# Side-chain swaps in a nanobody designed against an NfeD-like protein

The target is an NfeD-like C-terminal domain-containing protein from Pseudonocardiaceae, and the sequence used may represent a single domain. The site consists of two strand segments, the short loop joining them and a histidine from another strand. The binder is a 116-residue nanobody. All structures and binding outcomes described here come from computation, not measurement.

Target sequence: MRAVDRSGAPDDPADPPVREPGRPRRTGAAEQATVHTMHADGSVTLLSDGGVLFDAGAAAVAEGGWRALRPGQRVTVLRRGRVVVAVVHPV

Starting nanobody: QVQLVESGGGLVQPGGRLRLSCAASGFTSRILSMQWYRQSPGTERELVAAIAISSGSTDYGDSVKGRFTISRDNAKTTVYLEMNSLKPEDTATYYCSAIDRLGNYWGRGTQVTVSS

Backbone model:
């Protein structure tokens, strides 16, 4: 069940921009995060250690081999540019 | 009922300073983080600052780094945004946001106007 409530608020922060074809030389930067919400479509909303919500797509979740992710669970996030490419076990 | 109340907005000259406050109440779950966002007419809403309530870890938008500071009170129910060296481009409605296990919640916003 999606728990996001938009009542009385401005629009949600925009999703990360679609990653354009170019790539930075440094990819896969490890980042720790906490699961906020697992969505029915297999995607997940995560909370950064600095307190910002961001999304990882179903493909990124599948890359980590997860059957399910639960609120409060710690994960490692791998990015290529601004795009999350994998959600894996925490370090 | 969950409530986020912003205060401290107003009109200030370029180079001035303001301190915004956001008081949270009515949460039945632990608040995980609180944030400030802003939006001016014709632009997309942008992150200004965020703080993870338990750890105190912070994040800032690129345009405000070094000028703005987010902090929290000891009770961890109020966050502040100390805004220094204000510029006309900081003019916007500033929104407080909070995240708990159940969702993401928003205040009504407070106007900050930086103009001579």
């Amino acid at each position: 069940m999606r728990a996001v409530d938009r009542s009385g608020a401005p629009d949600d922060p925009a999703d990360p921009p679609v990653r354009e074809p170019g790539r930075p030389r440094r990819t896969g930067a490890a980042e720790q995060a906490t699961v906020h919400t697992m969505h029915a479509d297999g995607s997940v909303t995560l909370l950064s250690d600095g307190g910002v919500l961001f999304d990882a797509g179903a493909a990124a979740v599948a890359e980590g081999g997860w059957r399910a992710l639960r609120p409060g669970q710690r994960v490692t996030v791998l990015r290529r540019g601004r795009v999350v490419v994998a959600v894996v076990h925490p370090v | 009922q969950v409530q986020l109340v912003e205060s401290g907005g107003g009109l200030v000259q370029p180079g001035g300073r303001l301190r915004l406050s956001c008081a949270a109440s009515g949460f039945t779950s632990r608040i995980l983080s609180m944030q400030w966002y802003r939006q001016s007419p014709g632009t997309e809403r942008e992150l200004v600052a965020a703080i993870a309530i338990s750890s105190g870890s912070t994040d800032y938008g690129d345009s405000v780094k070094g000028r703005f500071t987010i902090s929290r009170d000891n009770a961890k129910t109020t966050v502040y945004l100390e805004m220094n060296s204000l510029k006309p481009e900081d003019t916007a409605t500033y929104y407080c946001s909070a995240i708990d296990r159940l969702g993401n919640y928003w205040g009504r916003g407070t106007q900050v106007t930086v103009s001579s």

Numbering is sequential along each chain and follows no antibody scheme. The site comprises target H36, L47, S48, G51, V52 and L53 in strands, and D49 and G50 in the loop.

In the starting model, CDR1 residue L32 packs against target L47, while binder S33 and Q35 hydrogen-bond to the backbone of target G51. The nanobody's own L47, a framework residue, rests on target V52. In CDR3, I99 contacts target H36 and L53, the D100 backbone hydrogen-bonds to target H36, and N104 lies against target L53.

Every swap is in the nanobody, and each mutant is compared with the parent sequence, the best design up to that point.

## 1. I to S at position 99

I99 in CDR3 packs against target H36 and L53. Swapping it for serine is predicted to diminish binding sharply, and no reliable pose emerges. A small hydroxyl side chain probably cannot supply the nonpolar cover that target L53 needs. The swap is dropped.

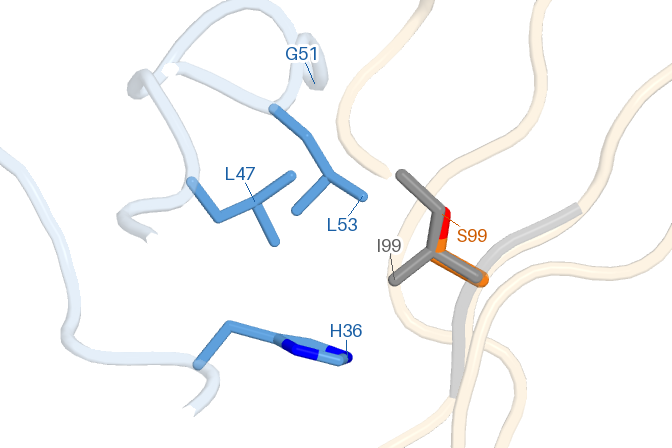
I to S at position 99, overlaid on the parent pose near target H36, L47, G51 and L53, with the old side chain gray, the new one orange and target residues blue. Throughout, dashed lines are the polar contacts of just the one model drawn; only those that persist from model to model count as bonds in the text.

## 2. I to T at position 51

I51 in CDR2 only grazes target G50 and G51. With threonine here, predicted affinity is essentially unchanged. The pose moves, but T51 keeps the same light contacts, suggesting that this side chain contributes little to the interface. The parent sequence stays.

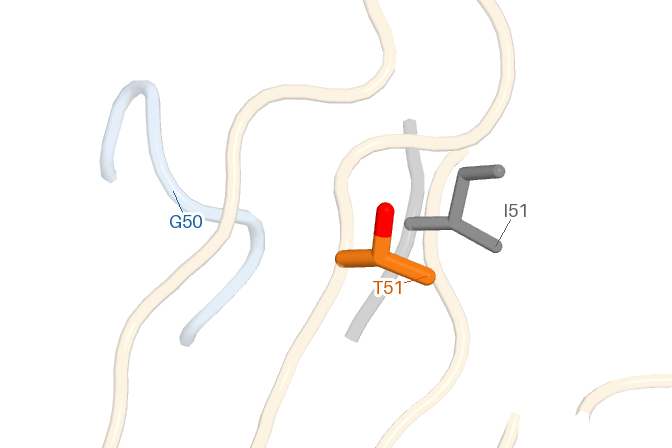
I to T at position 51, beside target G50.

## 3. S to G at position 57

S57 in CDR2 brushes target loop residues D49 and G50. Removing its side chain leaves predicted binding about level. Binder G57 still skims the loop, while the pose shifts and binder N104 loses its packing on target L53. The serine hydroxyl appears dispensable, but the swap offers no gain and is not kept.

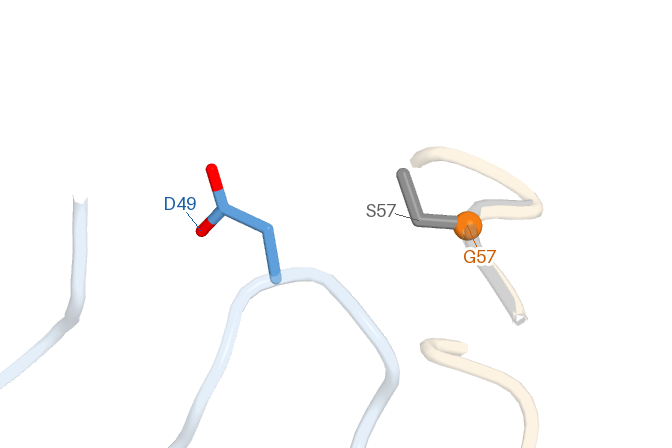
S to G at position 57, beside target D49, with the parent overlaid on the new pose.

## 4. A to V at position 50 and D to N at position 100

A50 in CDR2 lightly touches target G50, G51 and V52, and D100 in CDR3 bonds to target H36 through its backbone. Predicted binding is far weaker for this mutant, which cannot be placed with confidence. Valine may crowd the target loop, or losing the aspartate's charge may unsettle CDR3. The effects cannot be separated, and both swaps are discarded.

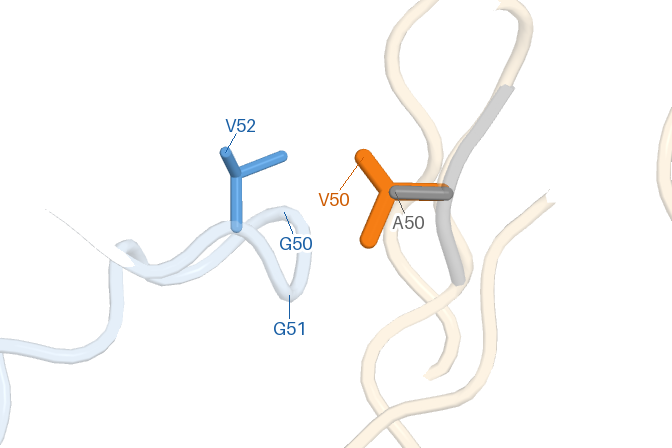
A to V at position 50, overlaid on the parent pose near target G50, G51 and V52.

## 5. N to Q at position 104

N104 in CDR3 lies against target L53. Lengthening it to glutamine is predicted to boost binding. Q104 packs on the same leucine in a shifted pose, and its extra methylene plausibly offers more nonpolar surface while preserving the amide. This mutant becomes the parent sequence.

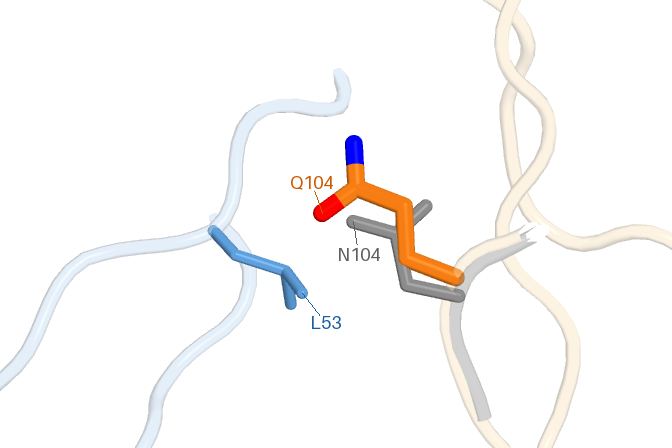
N to Q at position 104, beside target L53.

## 6. L to V at position 32 and S to F at position 57

Binder L32 packs against target L47, whereas binder S57 has only glancing contact with target D49 and G50. Predicted affinity decreases steeply when both are swapped. The pose changes, F57 presses on D49 and G50, and V32 scarcely reaches target L47. The shortened hydrophobic contact is a plausible cause, although a bulky ring beside the acidic loop could also be responsible. Neither swap is retained.

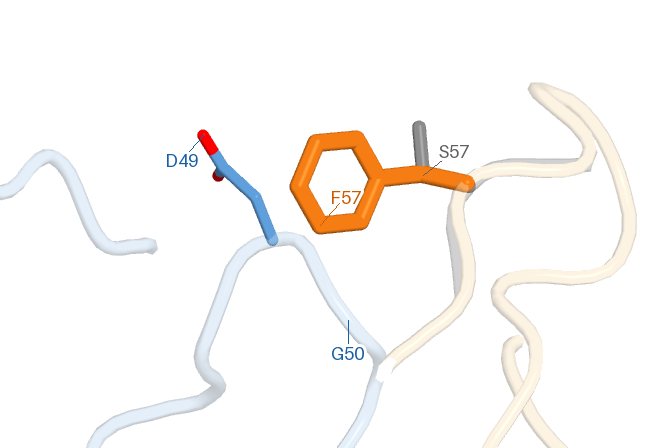
S to F at position 57, beside target D49 and G50, with the parent overlaid on the new pose.

## 7. S to F at position 29 and Q to S at position 104

S29 in CDR1 has no persistent contact with the target, and binder Q104 packs on target L53. Together, these swaps are predicted to diminish binding greatly, leaving no dependable pose. Serine is probably too short to cover L53, consistent with the advantage of glutamine over asparagine, but F29 may also disturb CDR1. The parent sequence is unchanged.

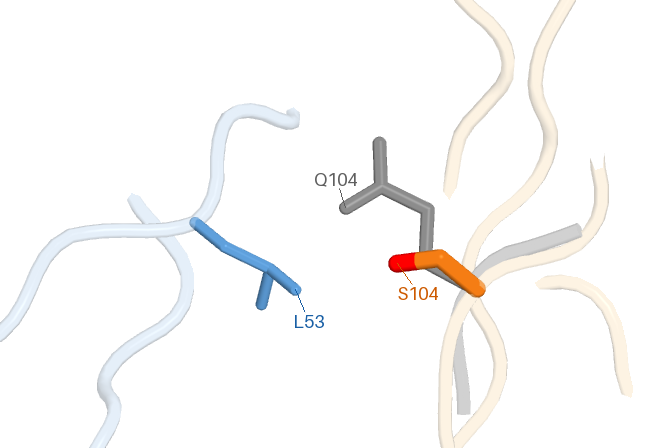
Q to S at position 104, overlaid on the parent pose near target L53.

## 8. S to Y at position 33

S33 in CDR1 sits against target G51 and hydrogen-bonds to its backbone. With tyrosine, predicted binding is much weaker and the complex has no well-defined arrangement. Glycine lets a small polar partner approach the main chain closely, and an aromatic ring likely blocks that approach while displacing the hydroxyl. Serine remains.

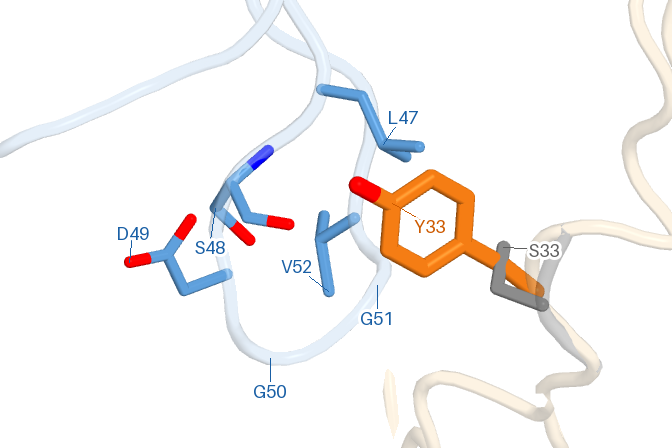
S to Y at position 33, overlaid on the parent pose near target residues L47 through V52.

## 9. I to V at position 51

In the current parent sequence, binder I51 makes only marginal contact with target G50. Trimming it to valine has no appreciable effect on predicted affinity. V51 keeps that contact despite a shift in pose, so the lost carbon seems to matter little. The swap is not adopted.

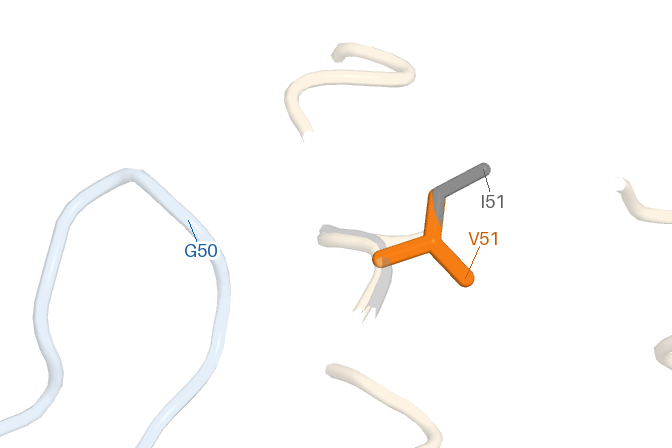
I to V at position 51, beside target G50.

## 10. G to L at position 103

G103 in CDR3 grazes target H36. On swapping in leucine, predicted affinity decreases substantially. The pose shifts, L103 brushes target R6 and H36, and binder I99 regains packing on H36 that the current parent lacks. These contacts do not explain the loss, though the bulky side chain may distort CDR3. Glycine is kept.

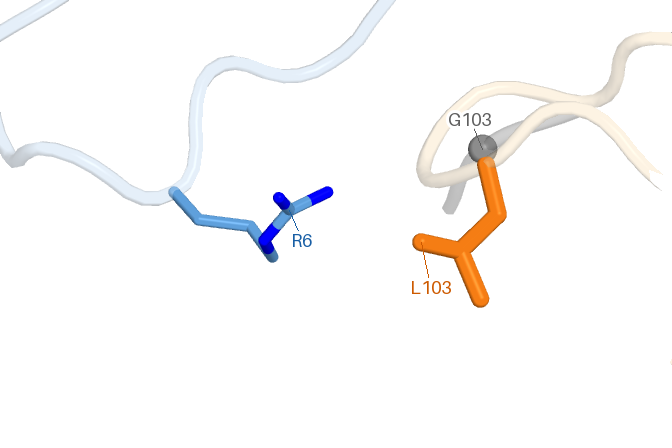
G to L at position 103, beside target R6, with the parent overlaid on the new pose.

## 11. A to G at position 50 and I to L at position 99

Binder A50 skims target G50, G51 and V52, and binder I99 packs on target L53. This mutant's predicted binding is far weaker, with no credible pose. Leucine is as hydrophobic as isoleucine but branches farther from the backbone and may fit poorly, while glycine may loosen the start of CDR2. Either could account for the result, and both are dropped.

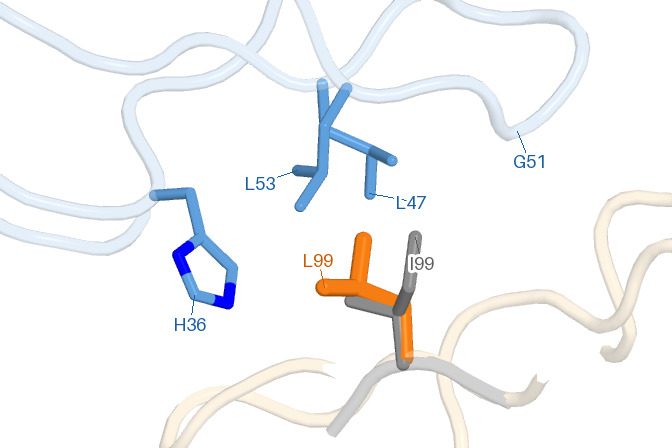
I to L at position 99, overlaid on the parent pose near target H36, L47, G51 and L53.

## 12. I to V at position 99

Binder I99, which rests on target L53, is shortened by one carbon. Predicted affinity increases. V99 maintains the L53 contact, and binder A50 now packs against target G51. Valine keeps the nonpolar, beta-branched character of isoleucine, unlike serine or leucine, and its smaller size may let the surfaces settle closer. The swap is carried forward with Q104.

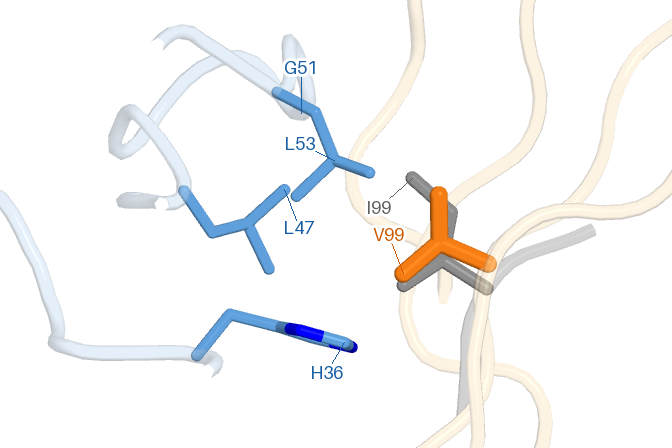
I to V at position 99, among target H36, L47, G51 and L53.

## 13. I to V at position 51

This swap recurs in the parent sequence containing V99, where binder I51 lightly touches target G50 and G51. Predicted binding holds steady. V51 makes the same faint contacts, reinforcing the view that the position is peripheral to the interface. Isoleucine stays.

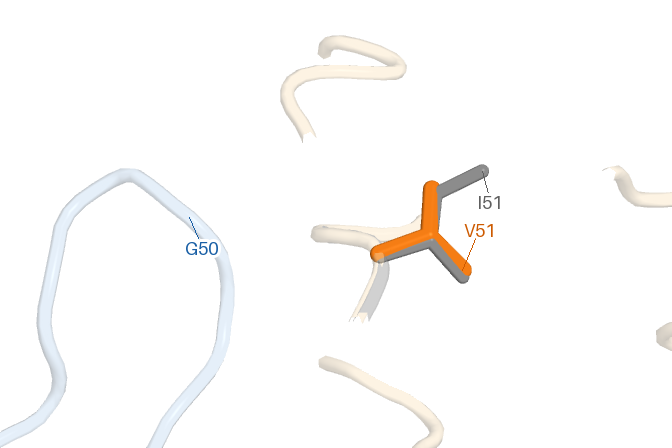
I to V at position 51, beside target G50, with the parent overlaid on the new pose.

## 14. G to S at position 103

Binder G103 lies at the edge of contact with target H36. Serine is predicted neither to boost nor to diminish binding. S103 grazes H36 just as glycine does. Taken with the leucine mutant, this suggests that the position accepts a small side chain but not a bulky one. The parent sequence stands.

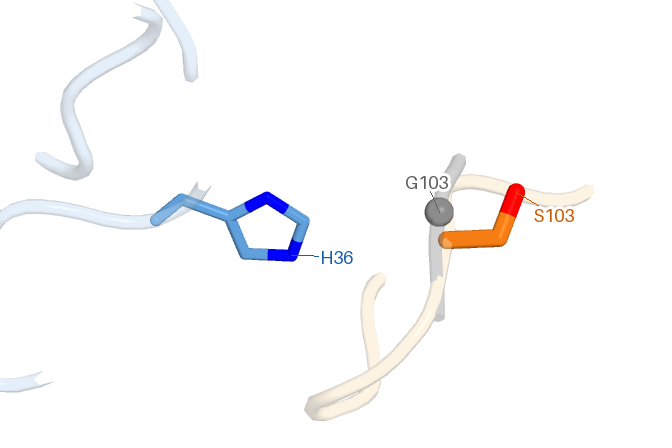
G to S at position 103, beside target H36.

## 15. D to E at position 59 and L to F at position 102

D59 in CDR2 packs on target V52, and L102 in CDR3 brushes target H36. Predicted binding is stronger with the two swaps. E59 keeps the V52 contact, adds packing on target G50 and hydrogen-bonds to target S48. F102 still only grazes H36, and binder A50 loses its packing on target G51. The longer reach of glutamate is the likelier explanation, but neither swap is tested alone. Both enter the parent sequence.

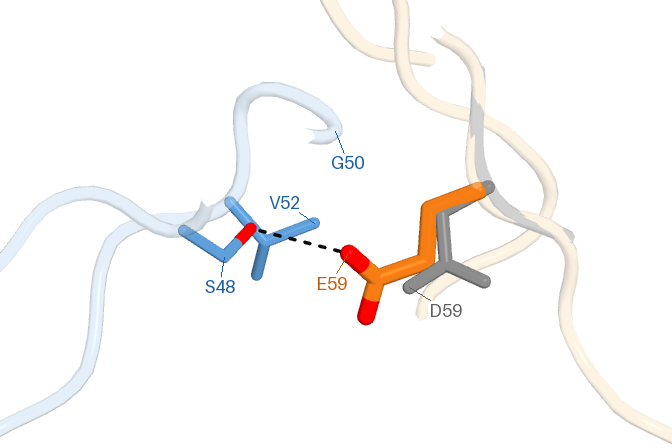
D to E at position 59, near target S48, G50 and V52, with the parent overlaid on the new pose.

## 16. T to Y at position 58 and D to Y at position 100

T58 in CDR2 has slight contact with target G50, and the backbone of binder D100 hydrogen-bonds to target H36. With tyrosine at both positions, predicted affinity decreases. The pose shifts, yet Y58 still skims G50 and Y100 preserves the backbone bond. The contacts offer no clear explanation, and neither swap can be singled out. Both are discarded.

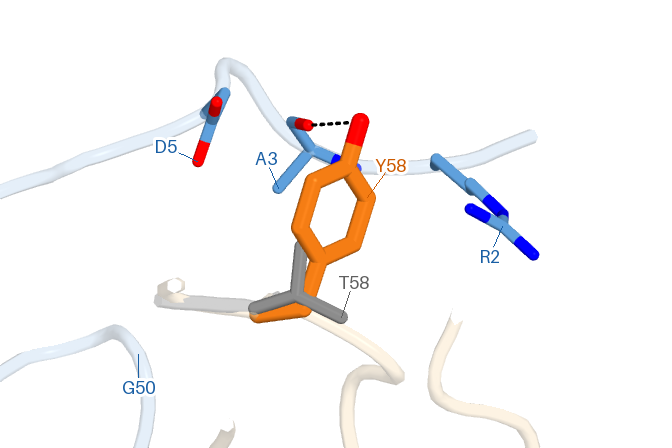
T to Y at position 58, near target R2, A3, D5 and G50, with the parent overlaid on the new pose.

## The best design

The best design is mutant 15, which differs from the start by D to E at position 59, I to V at position 99, L to F at position 102 and N to Q at position 104. Its predicted binding is far stronger than that of the starting nanobody, and its interface is modelled with confidence.

Final nanobody: QVQLVESGGGLVQPGGRLRLSCAASGFTSRILSMQWYRQSPGTERELVAAIAISSGSTEYGDSVKGRFTISRDNAKTTVYLEMNSLKPEDTATYYCSAVDRFGQYWGRGTQVTVSS

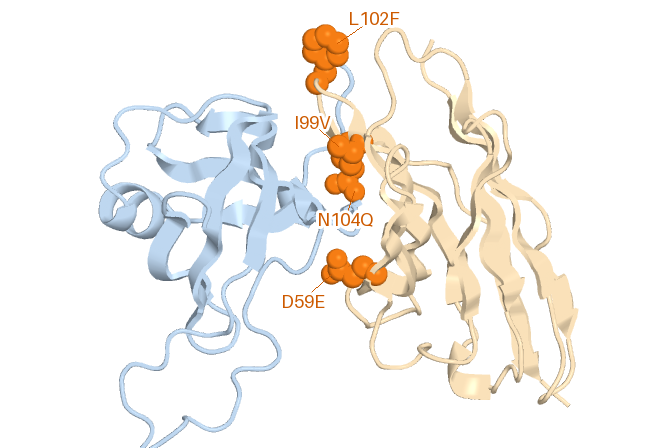
The final complex, with the target pale blue, the nanobody pale orange and side chains that differ from the start as orange spheres.

## What this target wants from a binder

The predictions favor close nonpolar packing on target L53, from a compact, beta-branched valine at binder position 99 and a glutamine at 104. At the backbone of target G51, they favor a small hydrogen-bonding residue, binder S33, accompanied by Q35. Binder L32 covers target L47 and binder L47 covers target V52, although neither these leucines nor Q35 is tested in isolation.

Glutamate at binder position 59 appears well suited to reach target S48 while lying across G50 and V52, with the caveat that it arrives together with F102. Binder position 100 holds target H36 through its backbone. Aspartate remains the safer choice there, since both paired swaps that replace it weaken predicted binding.

The predictions argue against serine at binder position 99, tyrosine at 33 and leucine at 103. Less certainly, because the evidence comes from paired swaps, they also disfavor shortening positions 32 or 104, placing leucine at 99, replacing A50 and adding aromatic bulk at 29, 57 or 58. Valine or threonine at 51, glycine at 57 and serine at 103 are tolerated but bring no predicted gain.